# Side-chain swaps in a minibinder against a Bdellovibrionales Cache domain protein

Target, a single Cache domain-containing protein from Bdellovibrionales: MSFGAASALAANDNCTAAKKFAVCNDDVVKERVDWACALVEKKGKDALPEINSMRYECCGEPDYVWINDLQPKMVMHPIQPNLDGKDLADKKDPKGKPLFVAFVEAVTKTPSGDWVDYMWQKYGESDATPKKSWVKKCKVGKTKENWVVGSGTWK

Starting design, an 86-residue minibinder: MTLEERFAMLQRLLMDLREDIRQNERLIEEARRKLRASAGSGDEAYREKVREKLENARSNREINQQRLQQVLRDLEEVRRRMRAAQ

Two binder helices meet a site built largely from target loops. Helix 1 runs past target Ser53 and Arg55 to the loop spanning Tyr123 to Ser126. Helix 2 reaches target Ser126 and Asp127, then follows Gln80, Pro81, Asn82 and Asp84.

All structures and outcomes here are computed, and none has been measured in the laboratory. Each round makes its swaps in the parent, the best binder design up to that point.

## 1. p.Arg26Gln

Arg26, in binder helix 1, hydrogen-bonds to the backbone of target Gly124. The swap is expected to hurt greatly. Gln26 keeps no stable contact with the target, probably because it is too short to reach that backbone.

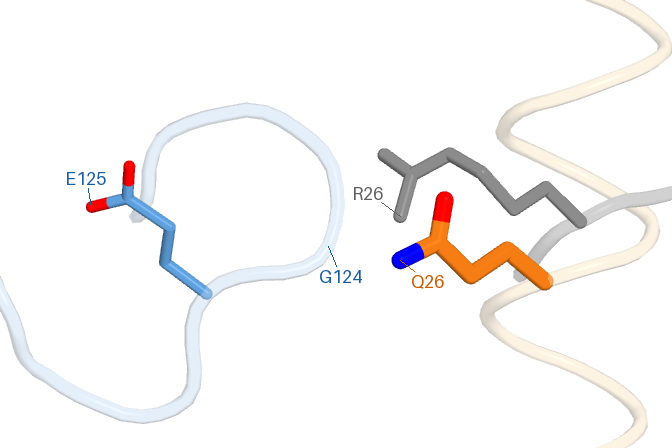
Close-up of p.Arg26Gln with target Gly124 and Glu125, showing the old side chain in gray, the new one in orange and target residues in blue. Only one of the repeated predictions is pictured each time, with dashes for its possible hydrogen bonds; the text follows the consensus of the predictions, so the two can differ.

## 2. p.Leu27Tyr and p.Ile63Met

Binder Leu27 (helix 1) rests on target Gly124, Glu125 and Ser126, and Ile63 (helix 2) on target Pro81 and Asn82. The variant scores far below the parent and cannot be placed reliably on the target. A bulky ring or a more flexible chain might fit these loops badly, but the two effects cannot be separated.

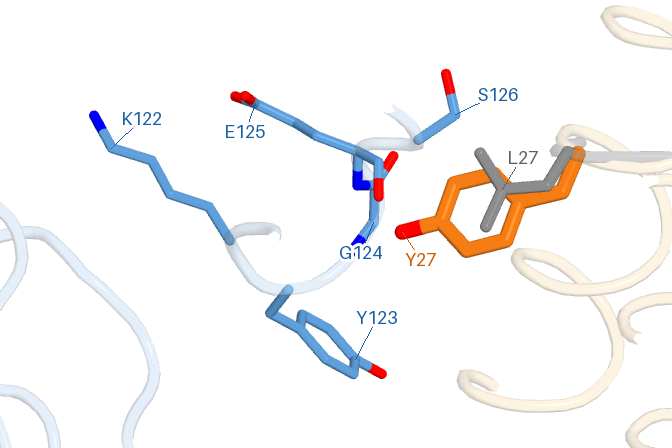
p.Leu27Tyr, overlaid on the parent's pose, beside target Lys122 to Ser126.

## 3. p.Gln23Ile and p.Arg67Ala

Gln23 in helix 1 lies against target Tyr123 and Gly124, while Arg67 in helix 2 forms a salt bridge with target Asp84. Together the swaps give a much poorer predicted binder. The pose changes, putting Ile23 on target Pro49 and Ser53, and Ala67 has no lasting contact. Losing the charge pair may help dislodge the binder, though Ile23 could also be responsible.

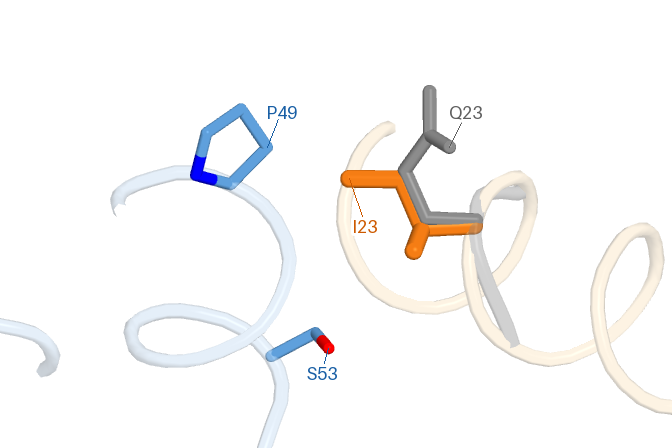
p.Gln23Ile with target Pro49 and Ser53, the old binder overlaid on the new pose.

## 4. p.Asn60Leu

Asn60, in helix 2, nestles against target Gln80, Pro81 and Asn82, hydrogen-bonding to Gln80 and to both the side chain and backbone of Asn82. Leucine here is expected to reduce affinity sharply. No dependable pose emerges. Leucine is similar in size but lacks the amide, suggesting that this loop needs a polar partner.

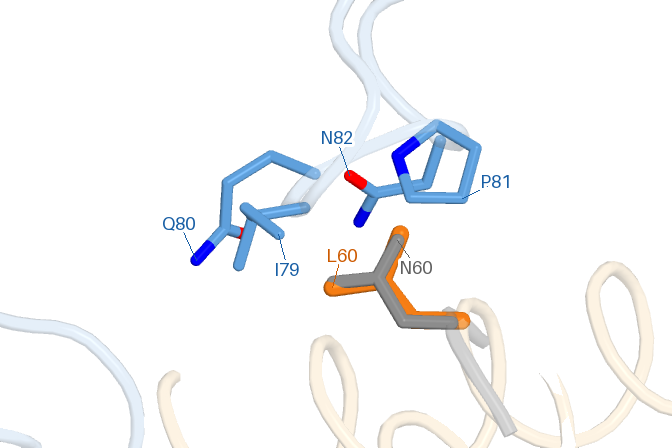
p.Asn60Leu, overlaid on the parent's pose, beside target Ile79 to Asn82.

## 5. p.Glu19Met and p.Leu27His

In helix 1, Glu19 meets target Tyr123 through packing and a backbone hydrogen bond, and Leu27 covers target Gly124 to Ser126. This pair scores well below the parent. Met19 only grazes target Pro62, and His27 only grazes target Lys122, Gly124 and Glu125. Binder Asp20 also loses its backbone hydrogen bond to Tyr123, and binder Lys53 leaves Ser126, so the hold on this whole loop appears to loosen.

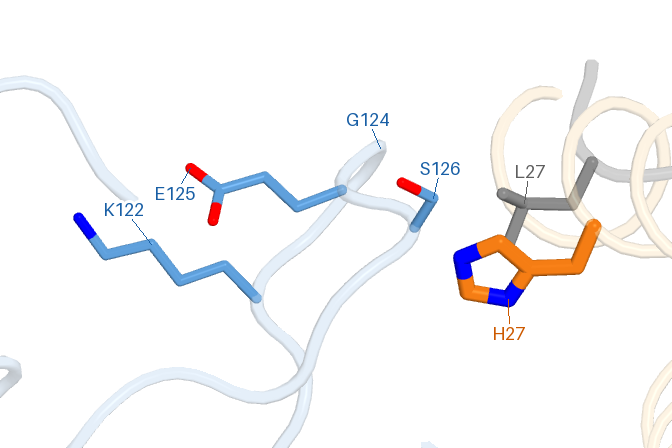
p.Leu27His with target Lys122, Gly124, Glu125 and Ser126.

## 6. p.Lys34Glu and p.Asn56His

Lys34 in helix 1 merely brushes target Ser126, whereas Asn56 in helix 2 hydrogen-bonds to target Gln80 and Asn82. A far poorer predicted binder results, with no trustworthy pose. Histidine may fail to reproduce the amide's bonds, or Glu34 may be repelled by target Asp127.

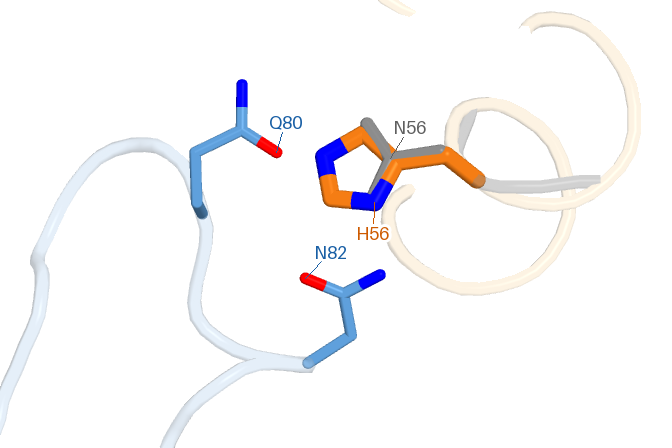
p.Asn56His, overlaid on the parent's pose, with target Gln80 and Asn82.

## 7. p.Met9Leu

Met9, early in helix 1, makes only marginal contact with target Ser53. The swap is expected to help, and the variant becomes the parent. Leu9 packs against target Pro49, where a branched, less flexible side chain plausibly settles better on the nonpolar ring.

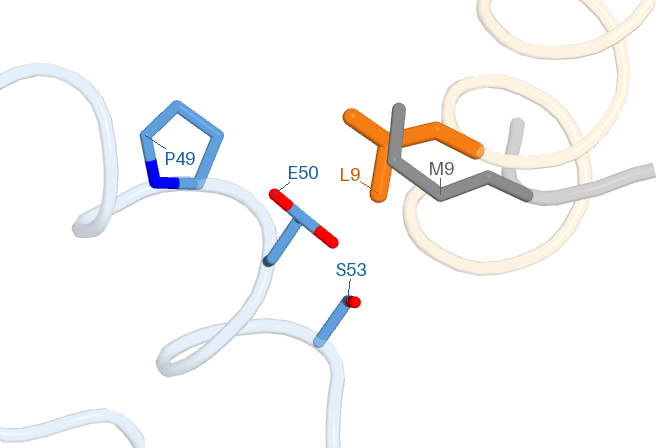
p.Met9Leu with target Pro49, Glu50 and Ser53.

## 8. p.Asp16Tyr and p.Glu30Asn

Within helix 1, Asp16 lies against target Arg55 and Glu30 hydrogen-bonds to target Ser126. The combination is expected to hurt substantially. Tyr16 still meets Arg55, but Asn30 has no persistent partner. Hydrogen bonds from binder Arg26 to Gly124 and binder Asn60 to Gln80 also vanish, hinting that one or both swaps unsettle the wider fit.

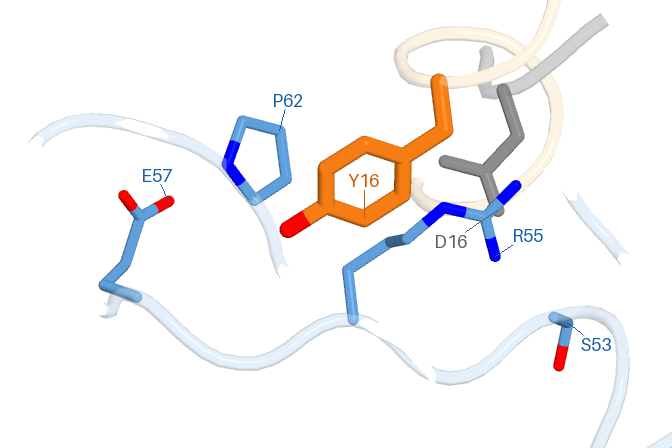
p.Asp16Tyr with target Ser53, Arg55, Glu57 and Pro62.

## 9. p.Arg12Phe

Arg12 in helix 1 has just a glancing contact with target Ser53. With phenylalanine, the design scores far below the parent and its placement becomes uncertain. So slight a contact does not explain the drop, although a rigid nonpolar ring may suit this polar edge poorly.

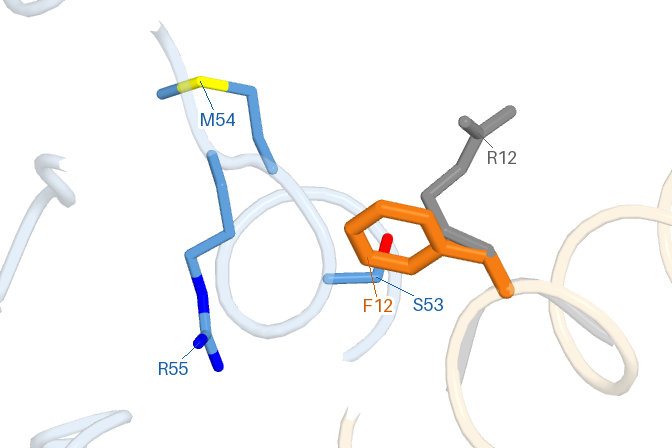
p.Arg12Phe, overlaid on the parent's pose, with target Ser53, Met54 and Arg55.

## 10. p.Lys53Leu

Binder Lys53, in helix 2, leans on target Ser126 and forms a salt bridge with target Asp127. The swap is expected to reduce affinity considerably. Leu53 stays on Ser126, and binder Lys34 takes up bonds to Ser126 and Asp127. Farther away, binder Asp16, Ser59 and Asn60 lose contacts with target Arg55, Asn82 and Gln80, respectively. Since the salt bridge is replaced, these distant losses may matter more.

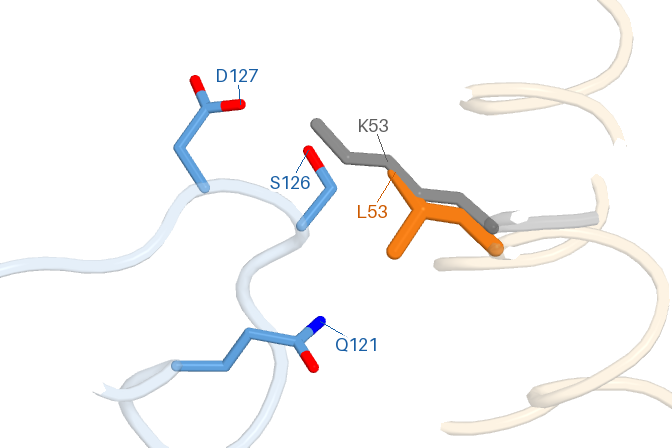
p.Lys53Leu with target Gln121, Ser126 and Asp127.

## 11. p.Ser59Leu and p.Ile63Leu

In helix 2, Ser59 touches target Asn82, and Ile63 touches both Pro81 and Asn82. The double leucine variant is a much poorer predicted binder. Leu59 remains on Asn82, but Leu63 keeps only Pro81. Binder Asn56 loses its hydrogen bonds to Gln80 and Asn82, and binder Asp16 leaves target Arg55. New contacts from binder Lys53 to the Ser126 backbone and Arg67 to Pro81 apparently cannot compensate.

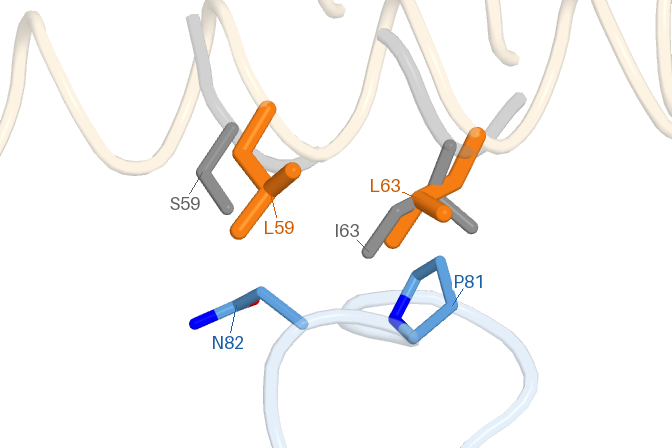
p.Ile63Leu and p.Ser59Leu with target Pro81 and Asn82.

## 12. p.Gln23Val and p.Val50Thr

Gln23 in helix 1 sits on target Tyr123 and Gly124, while Val50 in helix 2 has no regular target contact. The pair scores above the parent and is carried forward. Val23 packs on Tyr123, Thr50 remains uninvolved, and binder Asp16 gains a salt bridge with target Arg55. Binder Leu27 leaves Ser126, and binder Asn60 loses its bond to Gln80. Compact nonpolar packing on the tyrosine may be favorable, but neither swap is tested alone.

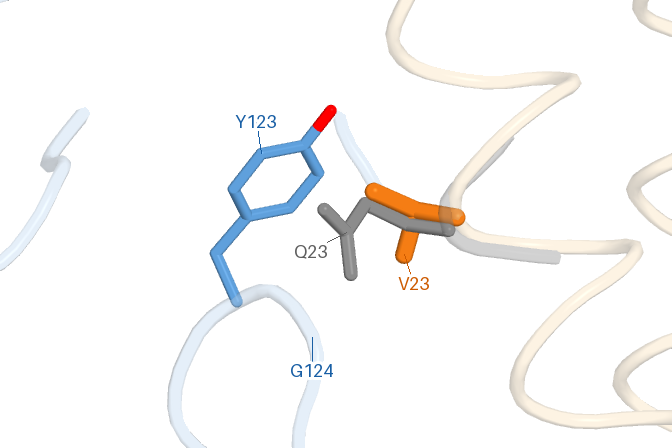
p.Gln23Val with target Tyr123 and Gly124.

## 13. p.Val23Ala and p.Glu30Tyr

Val23 rests on target Tyr123, and Glu30, farther along helix 1, now scarcely reaches target Ser126. These swaps are expected to hurt badly. Ala23 retains Tyr123, Tyr30 packs on Ser126, and binder Lys53 bonds to the Ser126 backbone. However, the binder's Asp16 salt bridge and Arg26 hydrogen bond are lost. A smaller residue at 23 or a larger one at 30 may shift helix 1.

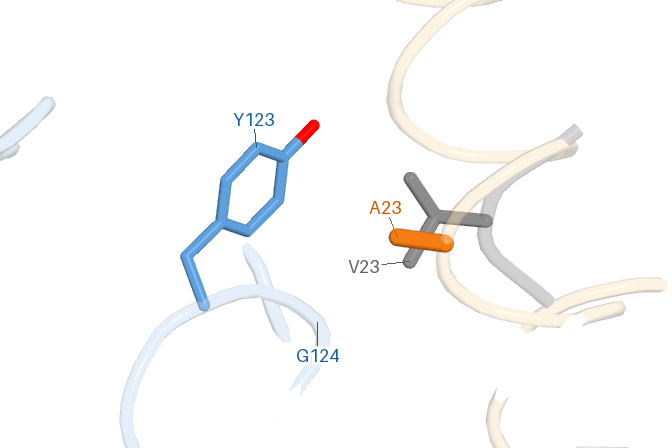
p.Val23Ala with target Tyr123 and Gly124.

## 14. p.Arg12Thr and p.Asn60Thr

Arg12 in helix 1 skims target Ser53, while Asn60 in helix 2 packs along target Gln80 to Asn82 and hydrogen-bonds to Asn82, including its backbone. The variant falls far below the parent in score. Thr12 still skims Ser53, and Thr60 keeps only Pro81 packing and a bond to Asn82. Binder Leu27 and Arg67 gain packing, but Leu9, Asp16 and Asn56 lose contacts. Threonine may be too short to stand in for Asn60, though the swap at 12 could contribute.

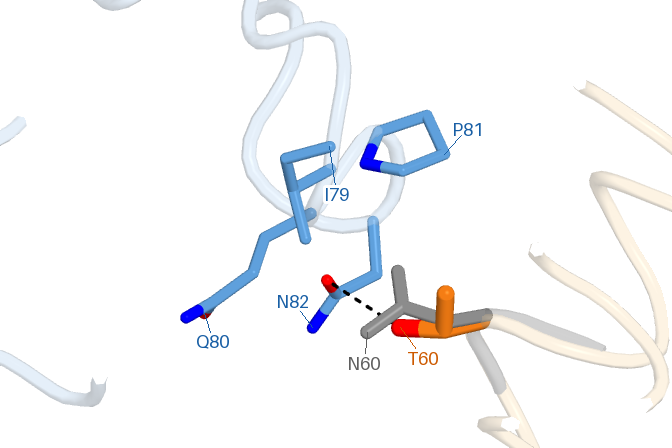
p.Asn60Thr beside target Ile79 to Asn82.

## 15. p.Ser59Glu

Ser59 in helix 2 lies against target Asn82. Glutamate scores about level with the parent, which is retained. Glu59 keeps the packing and adds a hydrogen bond to Asn82 and a salt bridge with target Lys86. The cost of desolvating and ordering a long charged side chain may cancel these gains.

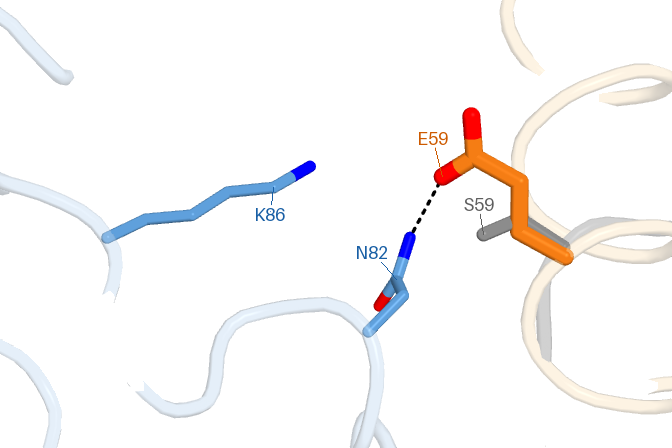
p.Ser59Glu with target Asn82 and Lys86.

## 16. p.Lys53Glu and p.Arg67Asn

In helix 2, Lys53 touches target Ser126 and pairs with target Asp127, and Arg67 pairs with target Asp84. The swaps are expected to reduce affinity severely, and no convincing pose remains. Both positive charges are gone and an acid is placed near Asp127, so unfavorable electrostatics is a likely cause.

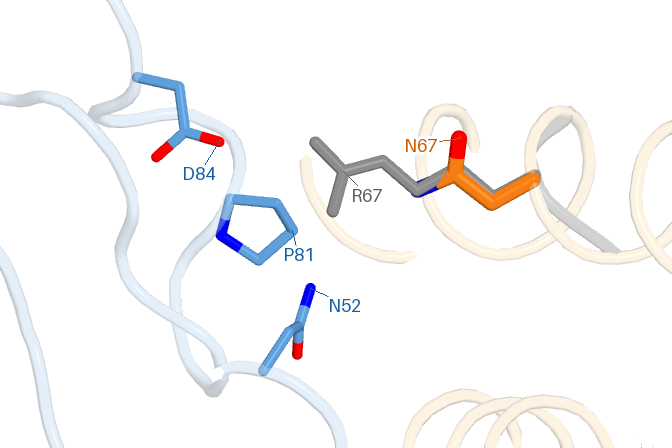
p.Arg67Asn, overlaid on the parent's pose, with target Asn52, Pro81 and Asp84.

## 17. p.Asp16Asn and p.Lys53His

Asp16 in helix 1 packs and forms a salt bridge with target Arg55, while binder Lys53 in helix 2 contacts target Ser126 and Asp127. This variant is a better predicted binder and replaces the parent. Both salt bridges go, but Asn16 stays on Arg55 and hydrogen-bonds to the backbone of target Ser53. His53 remains on Ser126, and binder Lys49 takes over Asp127. Binder Asn60 regains its bond to Gln80 while losing one to Asn82. Unlike aspartate, asparagine can donate a hydrogen bond, which may help, but the credit cannot be divided between the swaps.

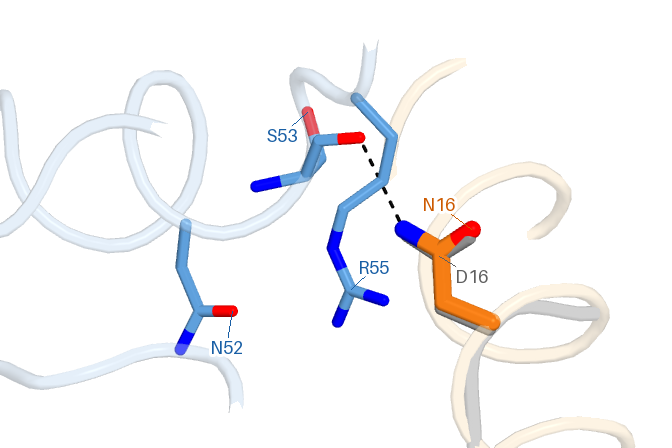
p.Asp16Asn with target Asn52, Ser53 and Arg55.

## Final design

The best design overall carries p.Met9Leu, p.Asp16Asn, p.Gln23Val, p.Val50Thr and p.Lys53His. It scores far above the start, and its interface is predicted with confidence.

Final sequence: MTLEERFALLQRLLMNLREDIRVNERLIEEARRKLRASAGSGDEAYREKTREHLENARSNREINQQRLQQVLRDLEEVRRRMRAAQ

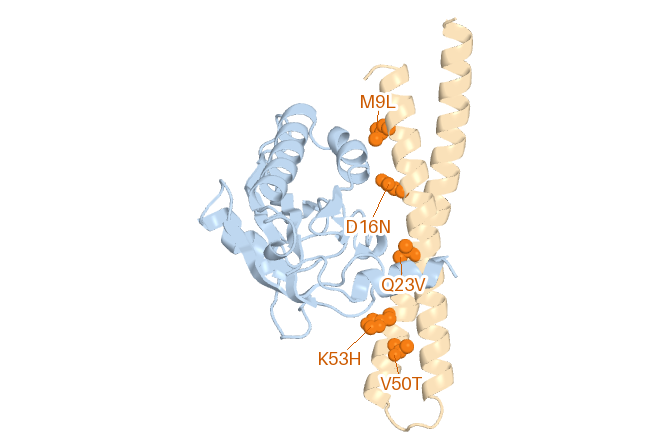
The whole final complex, with the target in pale blue, the binder in pale orange and side chains that differ from the start as orange spheres.

## What the predictions favor

On binder helix 1, the predictions favor leucine at 9 against target Pro49 and a long hydrogen-bond donor, Arg26, at the backbone of target Gly124. Binder Arg12 and Asn16 bond to target Ser53, and the untested Asp20 links target Arg55 and Tyr123. Glu19, Val23 and Leu27 cover the target's Tyr123 loop, with compact aliphatic side chains apparently suiting 23 and 27.

On helix 2, they favor small amides at 56 and 60 for target Gln80 and Asn82, with Ile63 on target Pro81. Basic residues face the target's acids, Arg67 at Asp84 and Lys49 at Asp127, while His53 rests on Ser126. Position 59 tolerates glutamate without predicted gain.

The clearest swaps to avoid, each tested alone, are glutamine at 26, phenylalanine at 12 and leucine at 53 or 60. Rings at 27, 30 or 56, an acid at 53 and loss of Arg67 are also suspect, though they appear only in pairs. Across the site, preserving the polar contacts of both helices appears to matter more than adding nonpolar bulk.